The starting design is a 68-residue minibinder with two helices, modelled against a small-conductance mechanosensitive channel from Eubacteriales, possibly just one domain of it. All structures here are predicted, and every effect on binding is computed from them rather than measured.

Target sequence: MEPLFNELVKILNEQCSVVQKQLKASEAQNQALRDLDMQLLNQAVQQLEQQSITMKELDKQRETIQQQLGATVSDILPKAPFEIQLKLKEIQRQLKGDFQRISQLNEINKVLTMRAAQVNEVILNIFKTGGSSSTYRDSGAIQQKGRPAGILNKTV

Starting binder: MIFFSHEAEEVLIKAFEAKEALASADDEEDVEELLEILKEIIREVIKILFELYDFLEKYIFEKFLKNY

Predicted starting complex, target first:
Amino acid sequence: MEPLFNELVKILNEQCSVVQKQLKASEAQNQALRDLDMQLLNQAVQQLEQQSITMKELDKQRETIQQQLGATVSDILPKAPFEIQLKLKEIQRQLKGDFQRISQLNEINKVLTMRAAQVNEVILNIFKTGGSSSTYRDSGAIQQKGRPAGILNKTV
Amino acid sequence: MIFFSHEAEEVLIKAFEAKEALASADDEEDVEELLEILKEIIREVIKILFELYDFLEKYIFEKFLKNY
């Protein structure tokens, strides 16, 4: 009985770590959307996906242990030793808080994505006709896009 | 259930390749074609992002219902 409780706490702590990484990725996504930073955006999305896959694996492990204990975390609390109850309560508080924050960021990031999509379409049209001053450093950046005011300003 | 790793990577590789080609393009028809490709790629990124938001909303809802 006590080994199952200890294993449950271990898995739940790993889930707390995953959710913290998801929160940081959601914050990075928010920053990337505000800055229109595609590299940071990609990194944040990949982190969210990777952590969601890890979370799915941990959920399966936790469900197996909870079936052996016969209950959900909320039902297990009264049955657990007092020391385990303290750990489970703290874990529950951390997970709920972090999920609430991720949910808030998800709503904000959705709105920013709609705005970025609108701005990006306008920027691409301007880029075609005269370009921003955006200079990629040495990796094949979009530089002199040409000025296609009916005529490109490049010879060939 | 939506998994973004491979699709997002492919889209971003295509975006990088299109940006590289655009930087070296010297023909008006090539530039215009590359810009249309970039617009399509950005629309695909936006679609992937909205799918992610829907996934996260369901994921969080399930956690609240089942465990926490």

The binder's second helix makes most of the contacts, lying along the target's helices from Lys128 at one end to Phe99 at the other. Its first helix touches target Asn42 and Glu49. Every change below is in the binder, and each mutant is compared with the baseline, the best design so far.

## Positions 16 and 52

Is Phe16Leu with Leu52His a gain, a loss or a wash? A predicted gain, and both changes enter the baseline.

In the second helix, Leu52 only packs against target Val45. Histidine keeps that contact, adds target Leu48 and hydrogen-bonds to target Gln29 and Glu49, so a polar ring seems to suit this mixed patch. Position 16, in the first helix, has no lasting contact either way. The binder also shifts, and neither change can be credited alone.

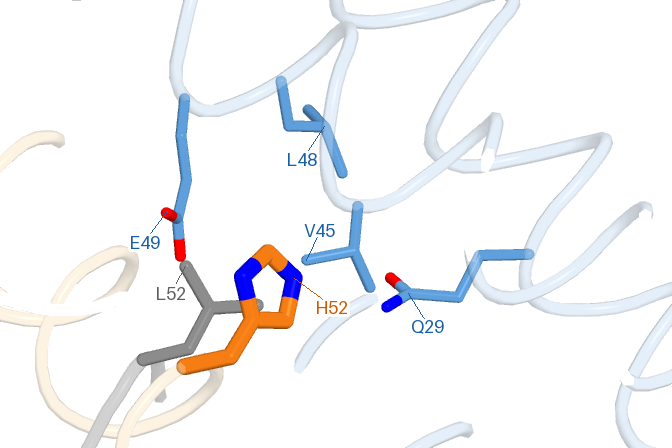
Leu52His beside target Gln29, Val45, Leu48 and Glu49, with the old side chain gray, the new one orange and target residues blue. Each close-up shows one of several predicted models, with close polar atoms joined by dashes; the discussion ignores those that don't recur across predictions.

## Position 36

Is Glu36Leu bad news for binding? No, the predicted effect is neutral, and the baseline stands.

Glu36, in the second helix, forms a salt bridge with target Lys128, while leucine finds no steady partner. That charge pair appears dispensable.

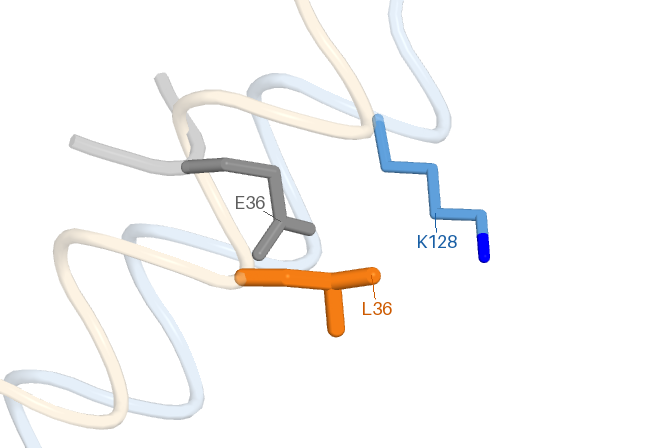
Glu36Leu near target Lys128.

## Positions 5 and 60

Would Ser5Ile with Ile60Ala be preferred over the baseline? No, neither design is predicted to bind better, so the baseline stays.

In the first helix, isoleucine retains serine's contact with target Gln46 and adds Gln50. In the second, alanine keeps target Ser103 but loses Phe99 and Ile102. Added and lost packing may cancel, or neither may matter much.

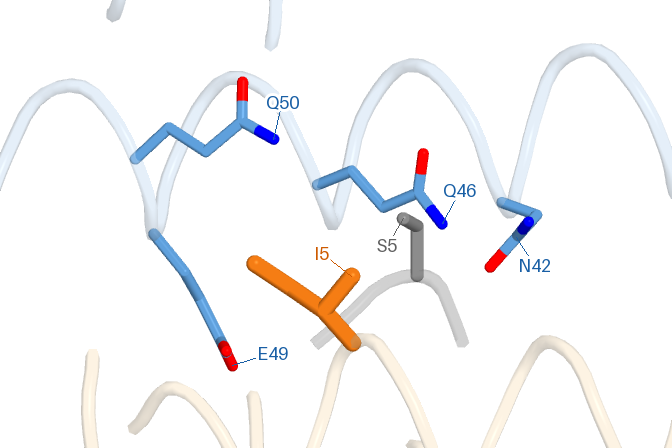
Ser5Ile with target Asn42, Gln46, Glu49 and Gln50.

## Position 55

Does Phe55Trp come out as a gain, a loss or a wash? A computed gain, and tryptophan is carried forward.

This second-helix ring trades target Glu49 for Leu48 while staying against Ser52. The broader ring plausibly benefits from a nonpolar partner. The binder also resettles, bringing its Leu56 against target Ile102 and its Ser5 backbone into a hydrogen bond with target Asn42.

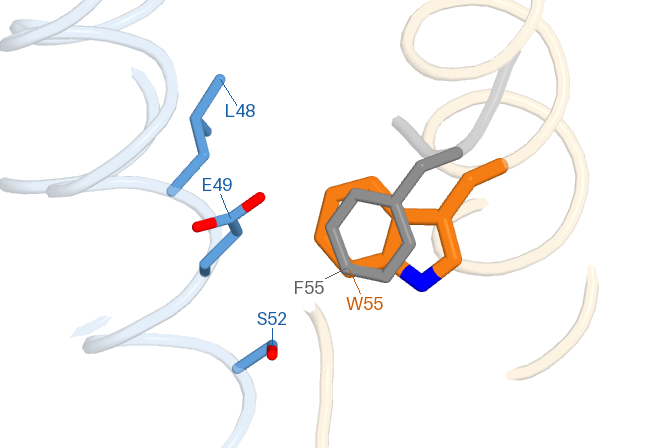
Phe55Trp beside target Leu48, Glu49 and Ser52.

## Positions 50 and 63

Does Phe50Asp with Lys63Pro spell trouble? Yes, predicted binding suffers, and both are dropped.

Phe50 covers target Lys110, Thr113 and Met114, whereas the short, charged aspartate only grazes this patch. Proline loses Lys63's salt bridge to target Asp59 and its packing on Phe99, and may distort the second helix. Either change could be responsible, and the binder shifts as well.

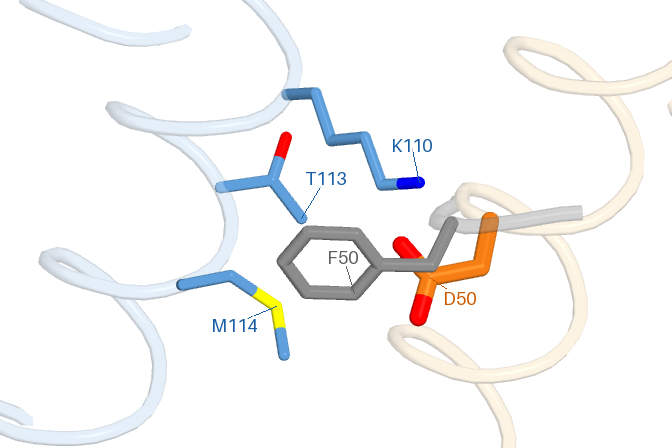
Phe50Asp near target Lys110, Thr113 and Met114.

## Position 8

Would Ala8Ser engage the target better than the baseline? No, the two are predicted to bind about equally, so alanine stays.

Ala8, in the first helix, just brushes target Asn42. Serine hydrogen-bonds to it, but the binder's Ser5 backbone loses its own bond to Asn42, perhaps making this an even trade.

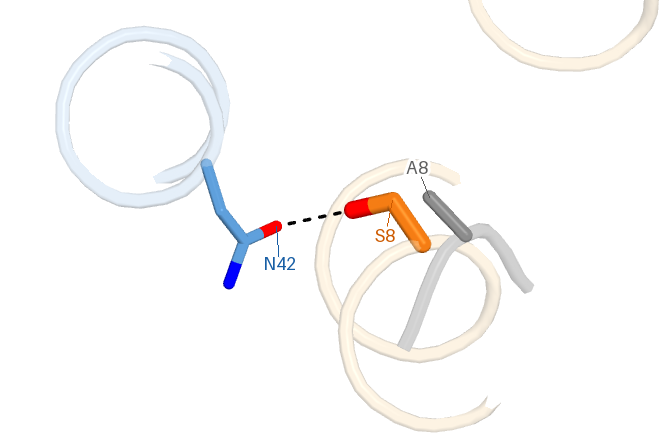
Ala8Ser beside target Asn42.

## Positions 2 and 59

Gain, loss or wash for Ile2Asn with Tyr59Leu? A predicted loss, and neither is kept.

Position 2, in the opening loop, has no stable contact before or after. Tyr59, in the second helix, hydrogen-bonds to target Gln22 and packs against Gln22, Ser52 and Met55. Leucine lacks the hydroxyl and hardly reaches this site in the shifted complex, making it the likelier cause.

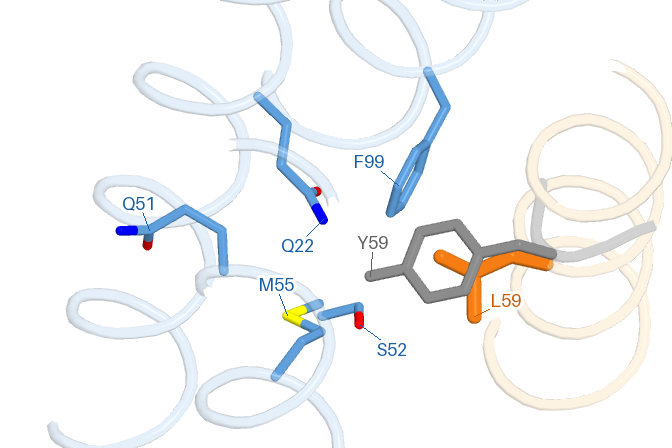
Tyr59Leu among target Gln22, Ser52, Met55 and Phe99.

## Position 3

Is Phe3Gly a setback? No, computed binding is about the same, and the baseline holds.

Both residues only skim target Glu49 from the opening loop, so the ring seems to contribute little.

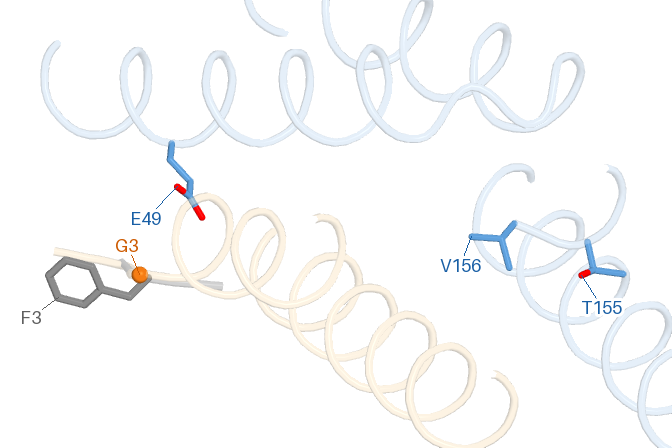
Phe3Gly near target Glu49, Thr155 and Val156.

## Position 53

Would Tyr53Asn be favored over the baseline? No, the baseline is predicted to bind far better, and tyrosine stays.

From the second helix, Tyr53 packs against target Asn106, Asn109, Lys110 and Thr113. It also hydrogen-bonds to Thr113 and, through its backbone, to Asn106. The mutant cannot be placed reliably on the target, so its contacts are unknown. Asparagine is probably too small and polar to replace the ring.

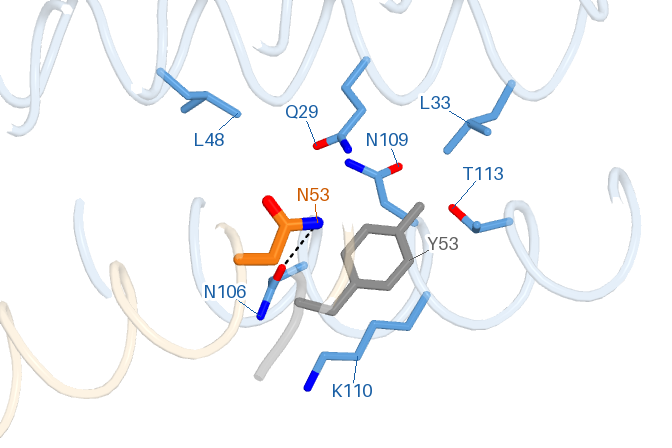
Tyr53Asn with target Asn106, Asn109, Lys110 and Thr113.

## Positions 46 and 50

Is Ile46Thr with Phe50Tyr a gain, a loss or a wash? A modelled gain, and both join the baseline.

The changes sit a turn apart on the second helix. Threonine keeps target Ala117 but gives up Thr113. Tyrosine still covers target Thr113 and Met114, and swaps packing on Lys110 for a hydrogen bond to its backbone. That bond may help, but the paired changes and a shift of the binder leave the cause open.

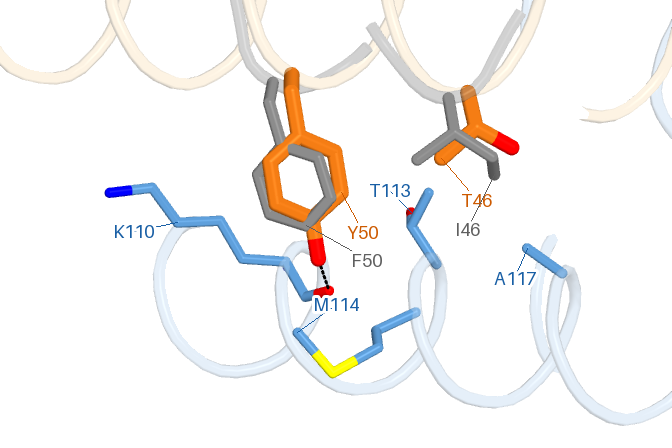
Ile46Thr and Phe50Tyr against target Lys110, Thr113, Met114 and Ala117.

## Positions 9, 59, 67 and 68

Is combining Glu9Met, Tyr59Phe, Asn67Asp and Tyr68His bad for binding? Yes, predicted binding falls, and the mutant is set aside.

Phe59 retains target Ser52 and Met55 but loses Gln22, hydrogen bond included. Terminal Tyr68 packs against a patch including target Met55, Leu95 and Phe99 and hydrogen-bonds to Asp59, while histidine holds nothing steadily. Positions 9 and 67 are marginal either way, so the lost tyrosines are the likelier explanation.

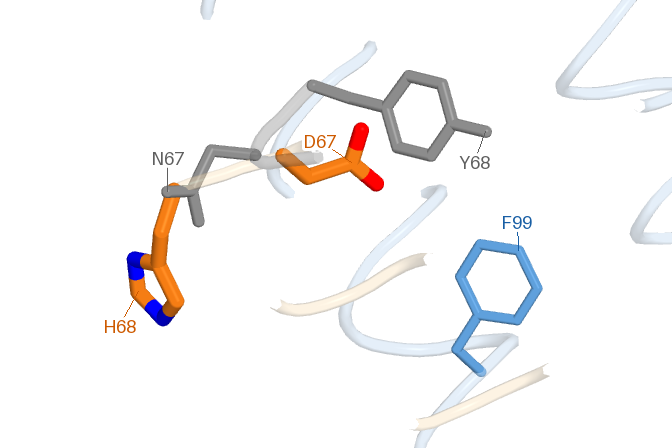
Tyr68His and Asn67Asp near target Phe99, with the old binder laid onto the new pose.

## Positions 9, 27, 35 and 60

Would a mutant with Glu9Val, Asp27Glu, Leu35Ile and Ile60Met be preferred? No, its predicted binding is far weaker, and the baseline remains.

Val9 and loop residue Glu27 make no lasting contact, much like their predecessors. In the second helix, Ile35 adds target Leu124 and Lys128 to Phe127, while Met60 keeps Phe99 and Ile102 but loses Ser103. The binder shifts, and its Ser5 loses backbone hydrogen bonds to target Asn42 and Glu49. These contacts do not readily explain so large a drop.

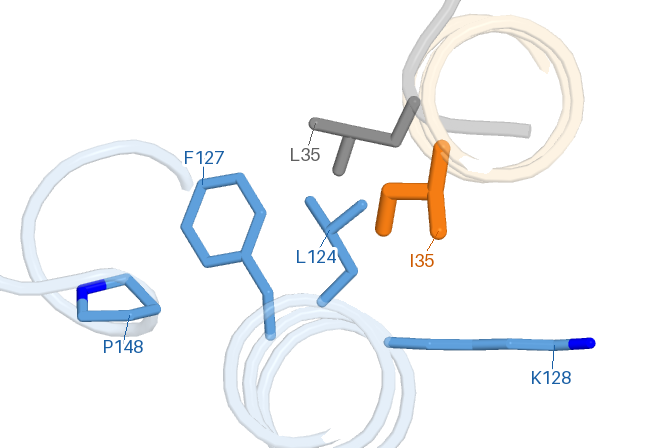
Leu35Ile near target Leu124, Phe127, Lys128 and Pro148.

## Positions 39 and 64

Does Lys39Asp with Phe64Tyr give a gain, a loss or a wash? A computed loss, so neither is adopted.

Aspartate removes a like-charge pairing with target Lys128 and still touches Leu124, but loses Lys39's hydrogen bond to Asn125. Further along the second helix, Tyr64 adds packing on target Lys96 and Phe99 and a hydrogen bond to Gln100. Losing lysine's reach may outweigh those additions, though the binder also shifts, loosening Ser5's hold.

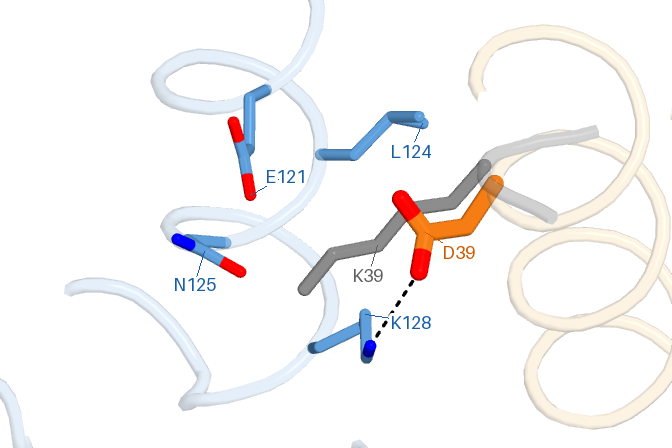
Lys39Asp among target Glu121, Leu124, Asn125 and Lys128.

## Positions 55 and 59

Does Trp55Val with Tyr59Gln hurt? Yes, binding is predicted to weaken, and both rings stay.

Valine loses tryptophan's hold on target Leu48 and Ser52. Glutamine hydrogen-bonds to target Ser52 but gives up Gln22 and Met55. The new bond apparently cannot make up for the lost aromatic surface.

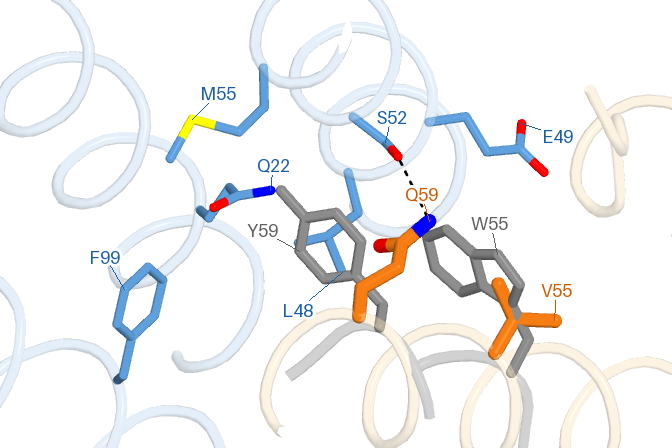
Trp55Val and Tyr59Gln with target Gln22, Leu48, Ser52 and Met55.

## Positions 4, 50, 53 and 64

Would Phe4His, Tyr50Met, Tyr53Phe and Phe64Tyr together be preferred over the baseline? Yes, the mutant is predicted to bind better, and all are carried forward.

His4 preserves the first helix's backbone hydrogen bond to target Glu49. Met50 trades the bond to target Lys110's backbone for packing, and still covers Thr113 and Met114. Phe53 loses the hydrogen bond to target Thr113 but keeps the ring's packing, suggesting that the hydroxyl is dispensable. Position 64 moves from target Gln100 to Phe99. No single change can claim the gain.

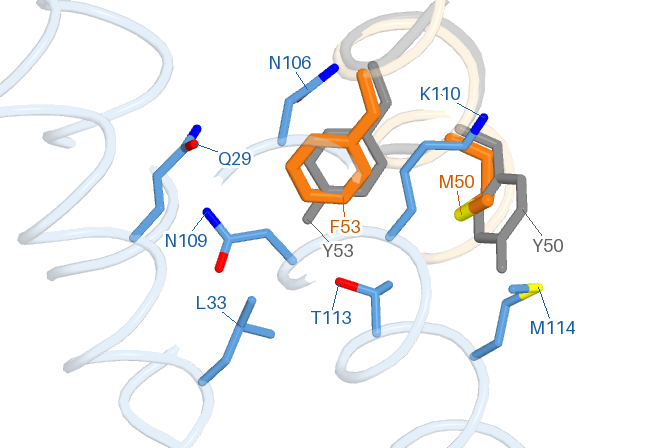
Tyr50Met and Tyr53Phe against target Asn106, Asn109, Lys110, Thr113 and Met114.

## Positions 8 and 9

Gain, loss or wash for Ala8Leu with Glu9Gly? A predicted gain, and the mutant becomes the baseline.

Leucine packs against target Asn42, which alanine only brushes, while position 9 stays marginal. The longer side chain may fill a gap beside the first helix, though glycine's share is untested.

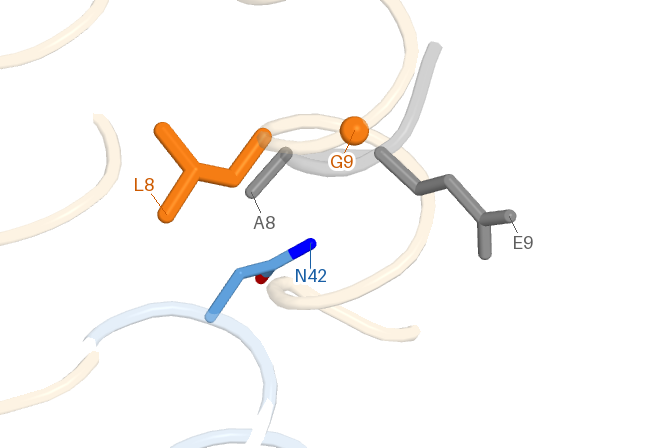
Ala8Leu and Glu9Gly beside target Asn42.

## Positions 2 and 60

Is Ile2Pro with Ile60Val bad news? No, predicted binding is about level, and the baseline is kept.

Pro2 grazes target Glu49, where isoleucine has no steady contact. Val60 loses target Ser103 but retains Phe99 and Ile102, so a slightly smaller nonpolar side chain seems adequate.

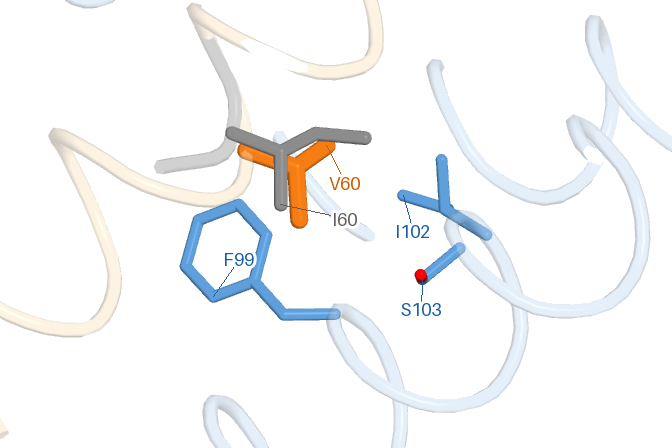
Ile60Val beside target Phe99, Ile102 and Ser103.

## The resulting design

The best design overall is the Ala8Leu and Glu9Gly mutant, which also carries Phe4His, Phe16Leu, Ile46Thr, Phe50Met, Leu52His, Tyr53Phe, Phe55Trp and Phe64Tyr. Its interface is modelled with confidence, and its predicted binding is far better than the starting design's.

Final binder: MIFHSHELGEVLIKALEAKEALASADDEEDVEELLEILKEIIREVTKILMEHFDWLEKYIFEKYLKNY

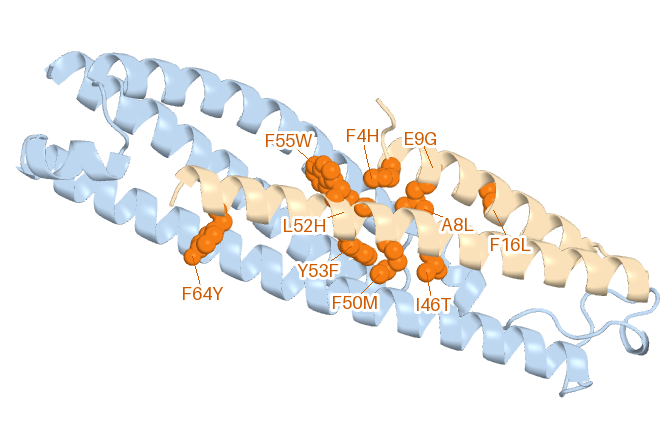
The whole final complex, with the target pale blue, the binder pale orange and side chains that differ from the start as orange spheres.

The predictions favor large side chains along the binder's second helix. The clearest cases are an aromatic ring at 53, against target Asn106, Asn109, Lys110 and Thr113, and tryptophan at 55, against target Leu48 and Ser52. Tyrosine at 59 appears valuable for reaching target Gln22, since every mutant replacing it fares worse, though each carries other changes.

With the same caution, the predictions favor a bulky, uncharged residue at 50 over target Met114, histidine at 52 near target Gln29, and leucine at 8 against target Asn42. They also lean toward keeping the binder's Lys39, Lys63 and Tyr68. Positions 3 and 36 tolerate the changes tried, and 60 accepts smaller residues. They argue against replacing interface rings with small side chains, above all at 53, against risking proline within the contact helix, and against trading broad packing for a lone hydrogen bond.